# Interface edits to a minibinder against Arabidopsis PAP11

The starting design was a helical minibinder of 95 residues, modelled with its second and third helices against probable plastid-lipid-associated protein 11 (PAP11), a chloroplast protein of Arabidopsis thaliana. All structures, and all judgments of whether an edit strengthened, weakened or preserved binding, were computed rather than measured.

Target sequence: CSIFANPAQRAKRKLLELISEEDRGLRTQKDPKKRDEIVNAIESMTVIGRSSITTDDSLSATWRLLWTTEKEQLFIIEKAGLFGTTAGDVLQVIDVNKRILNNVITFPPDGVFFVRSDIDIASPQRVNFRFNSAVLRGKNWELPLPPFGKGWFENVYMDGEIRVAKDIRGDYLIVDRAPYNWTESFV

Starting binder sequence: SPETYLEQAKELLREAKELARQAKEEDRAGNYYEALYKYWRAKFELFDALFELEEALEQETDPSRREQLERLIKELEDKLREYMERAYQLEEKLS

Folding the sequences together gives this model.
Amino acid sequence: CSIFANPAQRAKRKLLELISEEDRGLRTQKDPKKRDEIVNAIESMTVIGRSSITTDDSLSATWRLLWTTEKEQLFIIEKAGLFGTTAGDVLQVIDVNKRILNNVITFPPDGVFFVRSDIDIASPQRVNFRFNSAVLRGKNWELPLPPFGKGWFENVYMDGEIRVAKDIRGDYLIVDRAPYNWTESFV
Amino acid sequence: SPETYLEQAKELLREAKELARQAKEEDRAGNYYEALYKYWRAKFELFDALFELEEALEQETDPSRREQLERLIKELEDKLREYMERAYQLEEKLS
Repeated sequence: CSIFANPAQRAKRKLLELISEEDRGLRTQKDPKKRDEIVNAIESMTVIGRSSITTDDSLSATWRLLWTTEKEQLFIIEKAGLFGTTAGDVLQVIDVNKRILNNVITFPPDGVFFVRSDIDIASPQRVNFRFNSAVLRGKNWELPLPPFGKGWFENVYMDGEIRVAKDIRGDYLIVDRAPYNWTESFV
Repeated sequence: SPETYLEQAKELLREAKELARQAKEEDRAGNYYEALYKYWRAKFELFDALFELEEALEQETDPSRREQLERLIKELEDKLREYMERAYQLEEKLS
């Protein structure tokens, strides 16, 4: 094995260190200098990932939020107390063969909010999505909510551990592969 | 415009209060799922308004307008907490 990390592994380690204490992005919102450092590190990962196919079967996974700039998602996480709970893992559950994406926010022990989407592969790194439906679920109840929205994201870097993406709104997302599979099935 | 944001938020608040009124009627009638649904719809409308108002407050520099935004934000938060408590009570009935 190598005595030292190659340049790609070093860039990945730097990115993960930069985001590690950012509270999934809540702290970054108040620190433009830190945001710029993270975005520069994302650009390094973009260069490393250039020309790779990031939309193959390996995209199918339960992905767990590490860091984002998306303000609406961060607002939900920050203000979960106004819903009587706290936000747990925030997930993107993707199955490329079934053409589905579920955006999931967990609210332990029993709560979950998730949005079902259809996806299609637009290019080697770009995924289009359209929201179909949304569900709020508690311990013994489930409420359908009206969905809306569409867009795209590009996975600019992906490996066996993490994925780095940017979307149509200019937001960034960094996720890792969760050690579990999430499904919307009861029980 | 700032005035448009305030008008839109007040409209969402009125709609949320109407949903809450309907939820109370459904609760009285024993329609607990429908009551819970209407309270959650009200909460989502208040939450959306709150997000937009807090974004507007970050950009606003006029002290008088900042005070108007802060007052409405507090009213929305108070209603959100009230409707959260109502929803919790309904969830207990459905348990």

Helix 2 of the binder supplied most of the interface. At one end, its Y33, L36, Y37, W40 and F44 covered a strand-and-loop surface formed by target L136, W141, L143 and L145. Further along, binder K43, F47, L50 and F51 met a helical region around target F75 and F83, while binder E54 and E55 formed salt bridges with target K79 and K71, respectively. From helix 3, binder R81, M84 and E91 rested on target L82, F83 and W141, in that order.

Each candidate was built on and compared with the working design, meaning the best design up to that point.

## 1. Y33I

With Y33I in place, predicted binding was weaker than for the starting design. Binder Y33 had lain against target W141, whereas isoleucine only grazed target N140. Binder Y37 picked up contacts with target W141 and E142, but binder E91 lost its packing on that tryptophan. A flat ring probably suited the indole better than a short, branched side chain did. Tyrosine was retained.

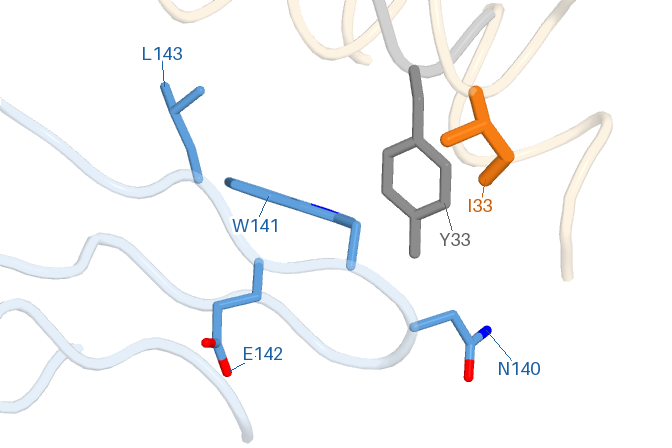
Binder edit Y33I near target N140, W141, E142 and L143, with the old side chain in gray, the new one in orange and target residues in blue. In every panel, a dashed line is a polar contact in that particular model; only those that persist from model to model count as bonds in the text.

## 2. Y33F and L80F

Once Y33F and L80F were introduced, the design was predicted to bind about as well as before. Binder F33 stayed on target W141, consistent with the ring mattering more than the hydroxyl. On helix 3, binder L80 had only brushed target L82, while F80 lay against target L82 and F83. Elsewhere, gains such as a salt bridge from binder E58 to target K30 came with losses, including the contact of binder K43 with target F83. These changes may have offset one another, and neither edit was kept.

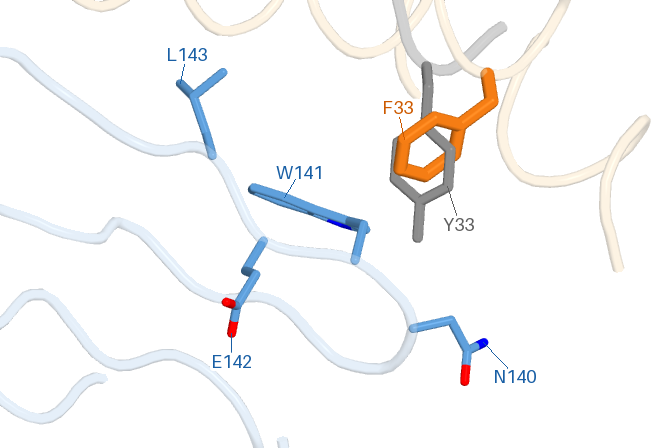
Binder edit Y33F beside target N140, W141, E142 and L143.

## 3. F47V and L80F

Computed scoring of F47V with L80F placed the candidate far below the working design. Binder F47, midway along helix 2, had nestled among target F75, I76, K79 and F83. The edited binder could not be placed reliably, so its contacts were unknown. Valine was plausibly too small for this largely nonpolar site, and L80F had been tolerated in candidate 2, although neither edit was tested alone. Both were discarded.

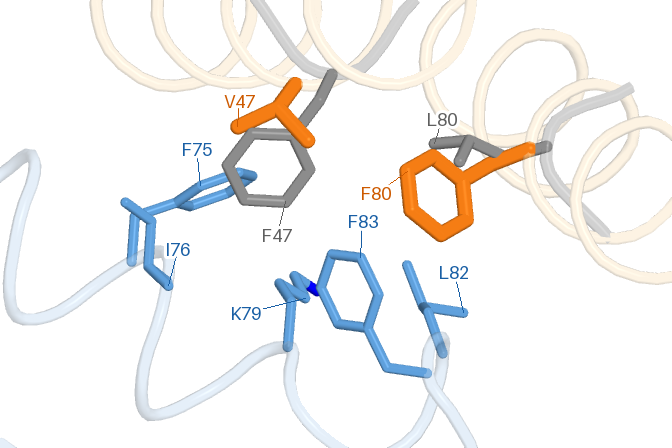
Binder edits F47V and L80F with target F75, I76, K79, L82 and F83.

## 4. K43I and L80I

Taken together, K43I and L80I were judged a gain for predicted binding. Binder I43 on helix 2 lay against target F83, as the lysine had, but brought no charge to that aromatic surface. Binder I80 on helix 3 made fuller contact with target L82 than leucine had. A better hydrophobic match was a reasonable explanation, but the binder also moved on the target, and the effects of the edits could not be separated. This candidate became the working design.

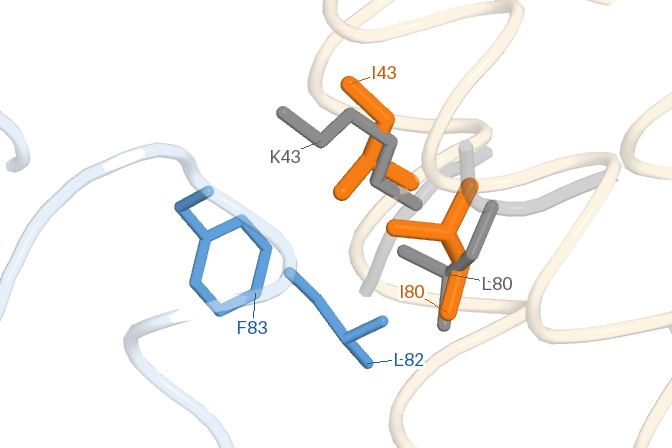
Binder edits K43I and L80I beside target L82 and F83.

## 5. L94D

Scoring L94D suggested poorer predicted binding. Binder L94, at the end of helix 3, had made no persistent contact with the target, and aspartate only skimmed target G149 and K150. The binder changed position, and its Y33 gained a hydrogen bond to target R169. The contacts did not explain the loss, though aspartate is generally less favorable in a helix than leucine. The edit was dropped.

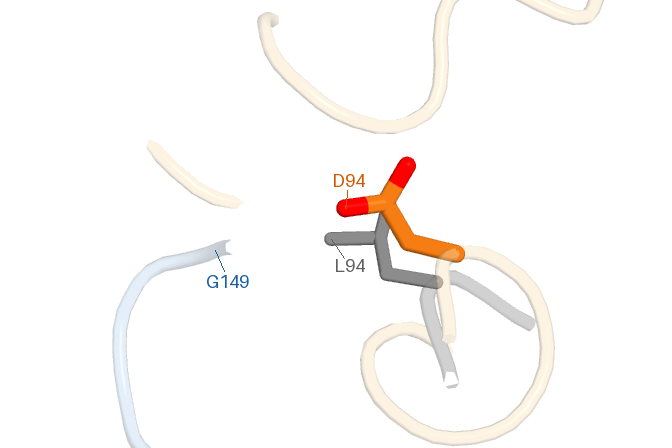
Binder edit L94D near target G149, with the old binder laid onto the new pose.

## 6. L50M

With L50M in place, modelled binding was weaker than for the working design. Binder L50 on helix 2 had rested on target F75, while methionine found no lasting partner. The compact, branched leucine may have presented a better-defined surface to the ring than the more flexible methionine could. Leucine stayed.

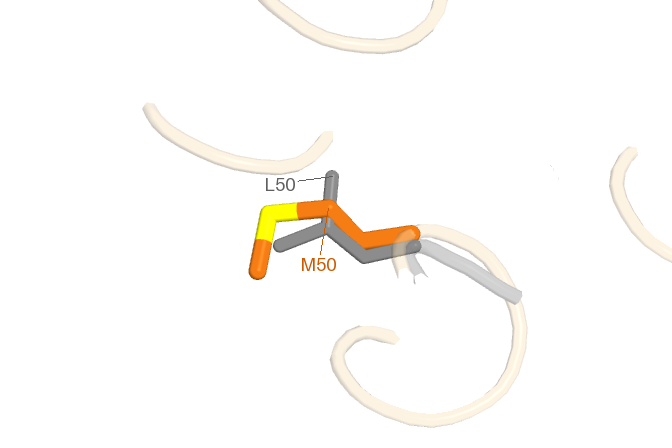
Binder edit L50M, with the old binder superposed on the new pose and no target residue near enough to draw.

## 7. Y37F

Once Y37F was introduced, the design was expected to be neither a tighter nor a weaker binder. Binder Y37 on helix 2 had touched target L143, but F37 lay against target K71, E72, F75 and F148, and binder F47 now reached target L143. Such different partners implied a rearranged interface, which made the role of the missing hydroxyl hard to read. The edit was not carried forward.

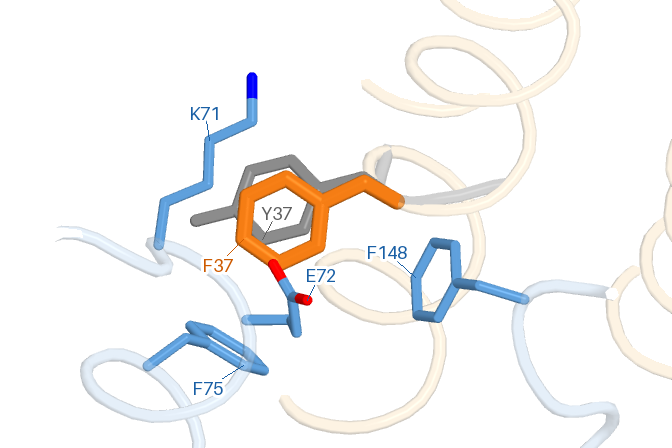
Binder edit Y37F among target K71, E72, F75 and F148, with the old binder laid onto the new pose.

## 8. E54R

Scoring of E54R placed its predicted binding below that of the working design. Binder E54 on helix 2 had leaned on target F75 and paired with target K79. Arginine held no consistent contact, and the binder settled differently, with its W40 now on target F75. Reversing the charge probably turned attraction to the lysine into repulsion. Glutamate was retained.

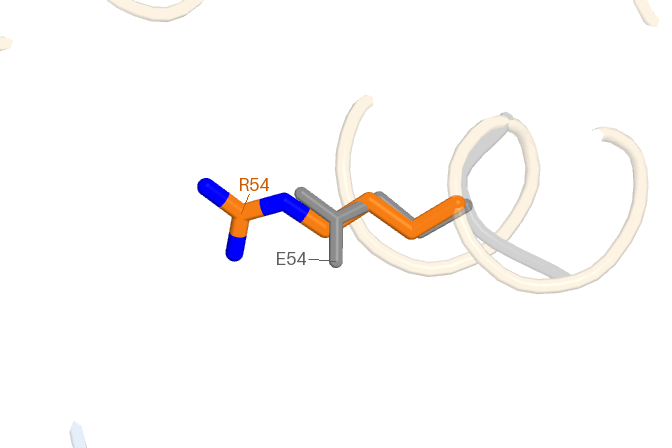
Binder edit E54R, with the old binder overlaid on the new pose and no target residue within drawing range.

## 9. R41Q and D48W

The pair R41Q and D48W was assessed as a gain for computed binding. Neither helix 2 position had engaged the target consistently, and binder Q41 still did not, but binder W48 reached target E72 and I76. The pose shifted, bringing binder L36 onto target L143 and giving binder Y37 a hydrogen bond to the backbone of target P144. The large indole may have added buried surface while removing a negative charge near the target glutamate, although a contribution from R41Q could not be excluded. Both edits entered the working design.

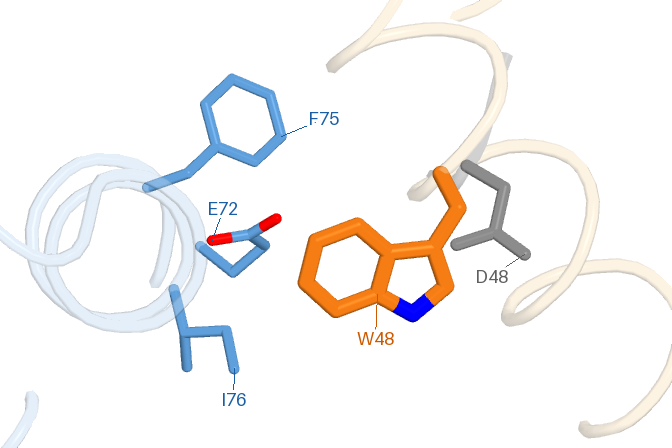
Binder edit D48W beside target E72, F75 and I76.

## 10. Y88I

Scoring Y88I pointed to poorer modelled binding. In the working design, binder Y88 on helix 3 formed a hydrogen bond to the backbone of target F83. Isoleucine, whose side chain cannot make that bond, had no stable contact with the target. The bond from binder Y37 to target P144 also disappeared, and binder E54 came close to the like-charged target E78. The tyrosine therefore seemed to help hold the binder in position, and it was kept.

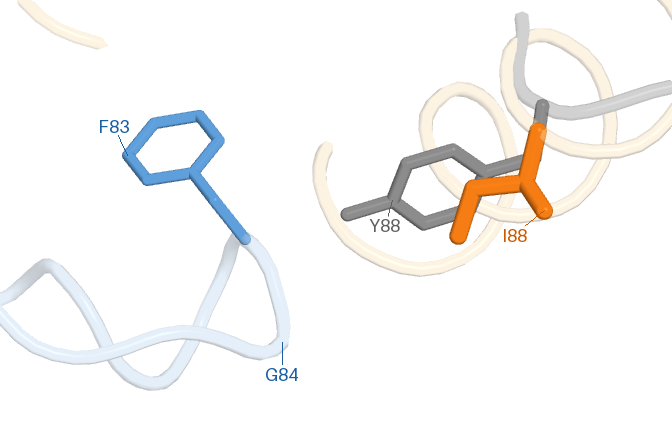
Binder edit Y88I near target F83 and G84.

## 11. F47Y

With F47Y in place, predicted binding was far weaker than for the working design. Binder F47 had occupied the site lined by target F75, I76, K79 and F83, and the tyrosine variant yielded no trustworthy binding arrangement. The added hydroxyl may have been too bulky or too polar to bury there. Together with candidate 3, this suggested a site closely matched to phenylalanine. The edit was rejected.

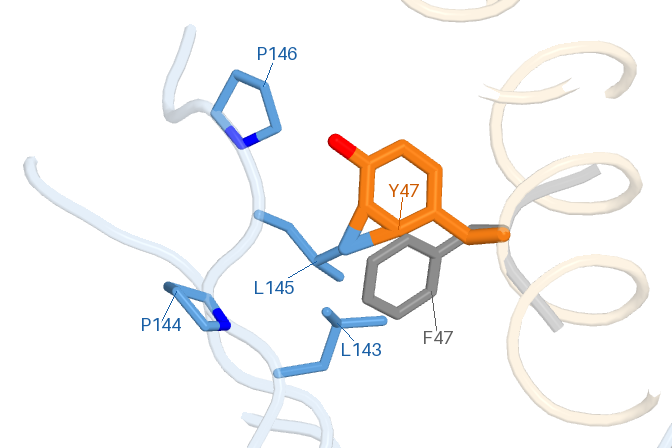
Binder edit F47Y with target L143, P144, L145 and P146, the old binder being laid onto the new pose.

## 12. Y37L

Once Y37L was introduced, the design was predicted to bind slightly more tightly. Binder Y37 had contacted target L143 and P144 and hydrogen-bonded to the proline backbone. Leucine gave up that bond and sat against target W141 and L143, nonpolar partners suited to an aliphatic side chain. Binder Y33, L36 and W40 lost contact with target L143, while binder Q41 gained it, and binder E91 formed a hydrogen bond to the backbone of target K139. This trade may explain why the benefit was small. The edit joined the working design.

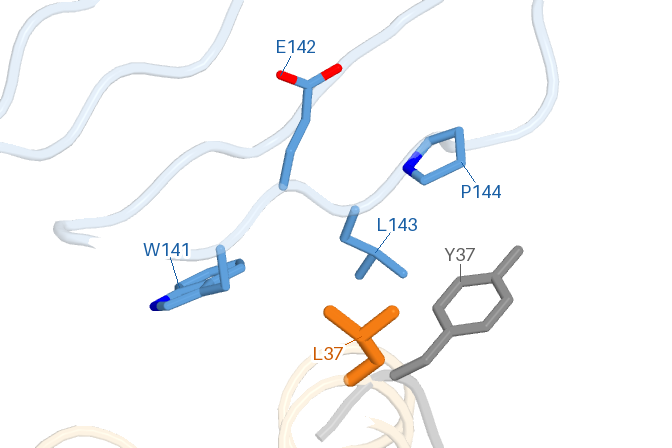
Binder edit Y37L beside target W141, E142, L143 and P144.

## 13. L36M

Computed scoring of L36M placed it about level with the working design. At this helix 2 position, methionine rested on target W141 just as leucine had, suggesting that either nonpolar side chain could serve. New contacts, including a salt bridge from binder E58 to target K71, appeared to balance losses such as the hydrogen bonds to the backbone of target K139 and E142. Leucine remained.

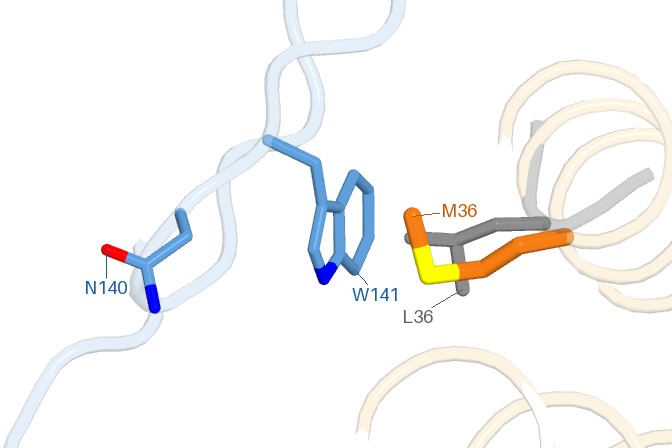
Binder edit L36M near target N140 and W141.

## 14. W40M

Scoring W40M suggested better predicted binding. Binder W40 on helix 2 had spanned target F83 and W141, whereas methionine touched only the latter. Binder I80 and R81 came onto target L82 in place of binder M84. The local contacts alone did not explain the gain, but a slimmer, more flexible side chain may have let helix 3 seat more favorably. The edit was kept.

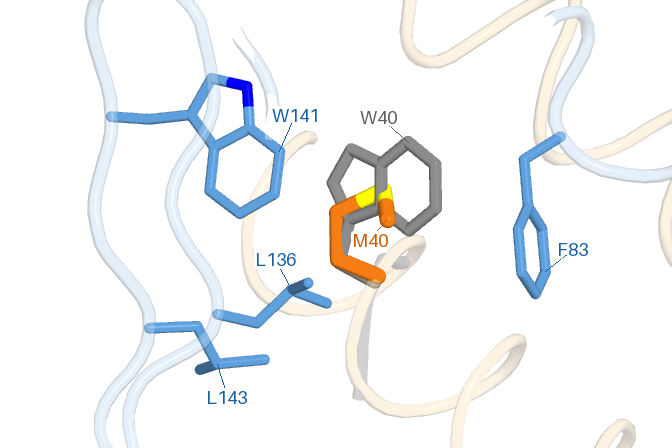
Binder edit W40M with target F83, L136, W141 and L143.

## The final design

Candidate 14 was the best design overall, with predicted binding far better than at the start and a confidently modelled interface. It carried Y37L, W40M, R41Q, K43I, D48W and L80I.

Final binder sequence: SPETYLEQAKELLREAKELARQAKEEDRAGNYYEALLKYMQAIFELFWALFELEEALEQETDPSRREQLERLIKELEDKIREYMERAYQLEEKLS

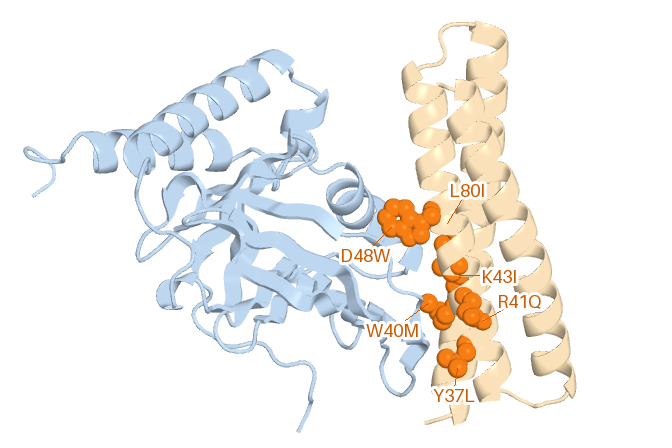
The whole final complex, with the target in pale blue, the binder in pale orange and side chains that differ from the start as orange spheres.

## What the predictions favored

Against the helical region of PAP11, the predictions favored a hydrophobic face centered on binder F47, with binder L50 and F51 covering target F75. Isoleucines at binder positions 43 and 80, facing target L82 and F83, were favored as a pair, as were binder Q41 and W48. Around target W141 and L143, the preferred binder had an aromatic ring at position 33 and medium-sized nonpolar residues nearby: leucine or methionine at 36, leucine by a slight margin at 37, and methionine over tryptophan at 40.

Polar contacts bordered this core. The models favored glutamate at binder position 54, opposite target K79, and tyrosine at 88, bonded to the backbone of target F83. The final model also paired binder E55 and E58 with target K71, binder E77 with target K79, and binder E91 with the target loop from K139 to W141, though these binder positions were never varied.

The largest predicted losses came in candidates that replaced binder F47. The predictions also argued against isoleucine at binder positions 33 and 88, methionine at 50, aspartate at 94, and a positive charge at 54, where the binder faced a target lysine.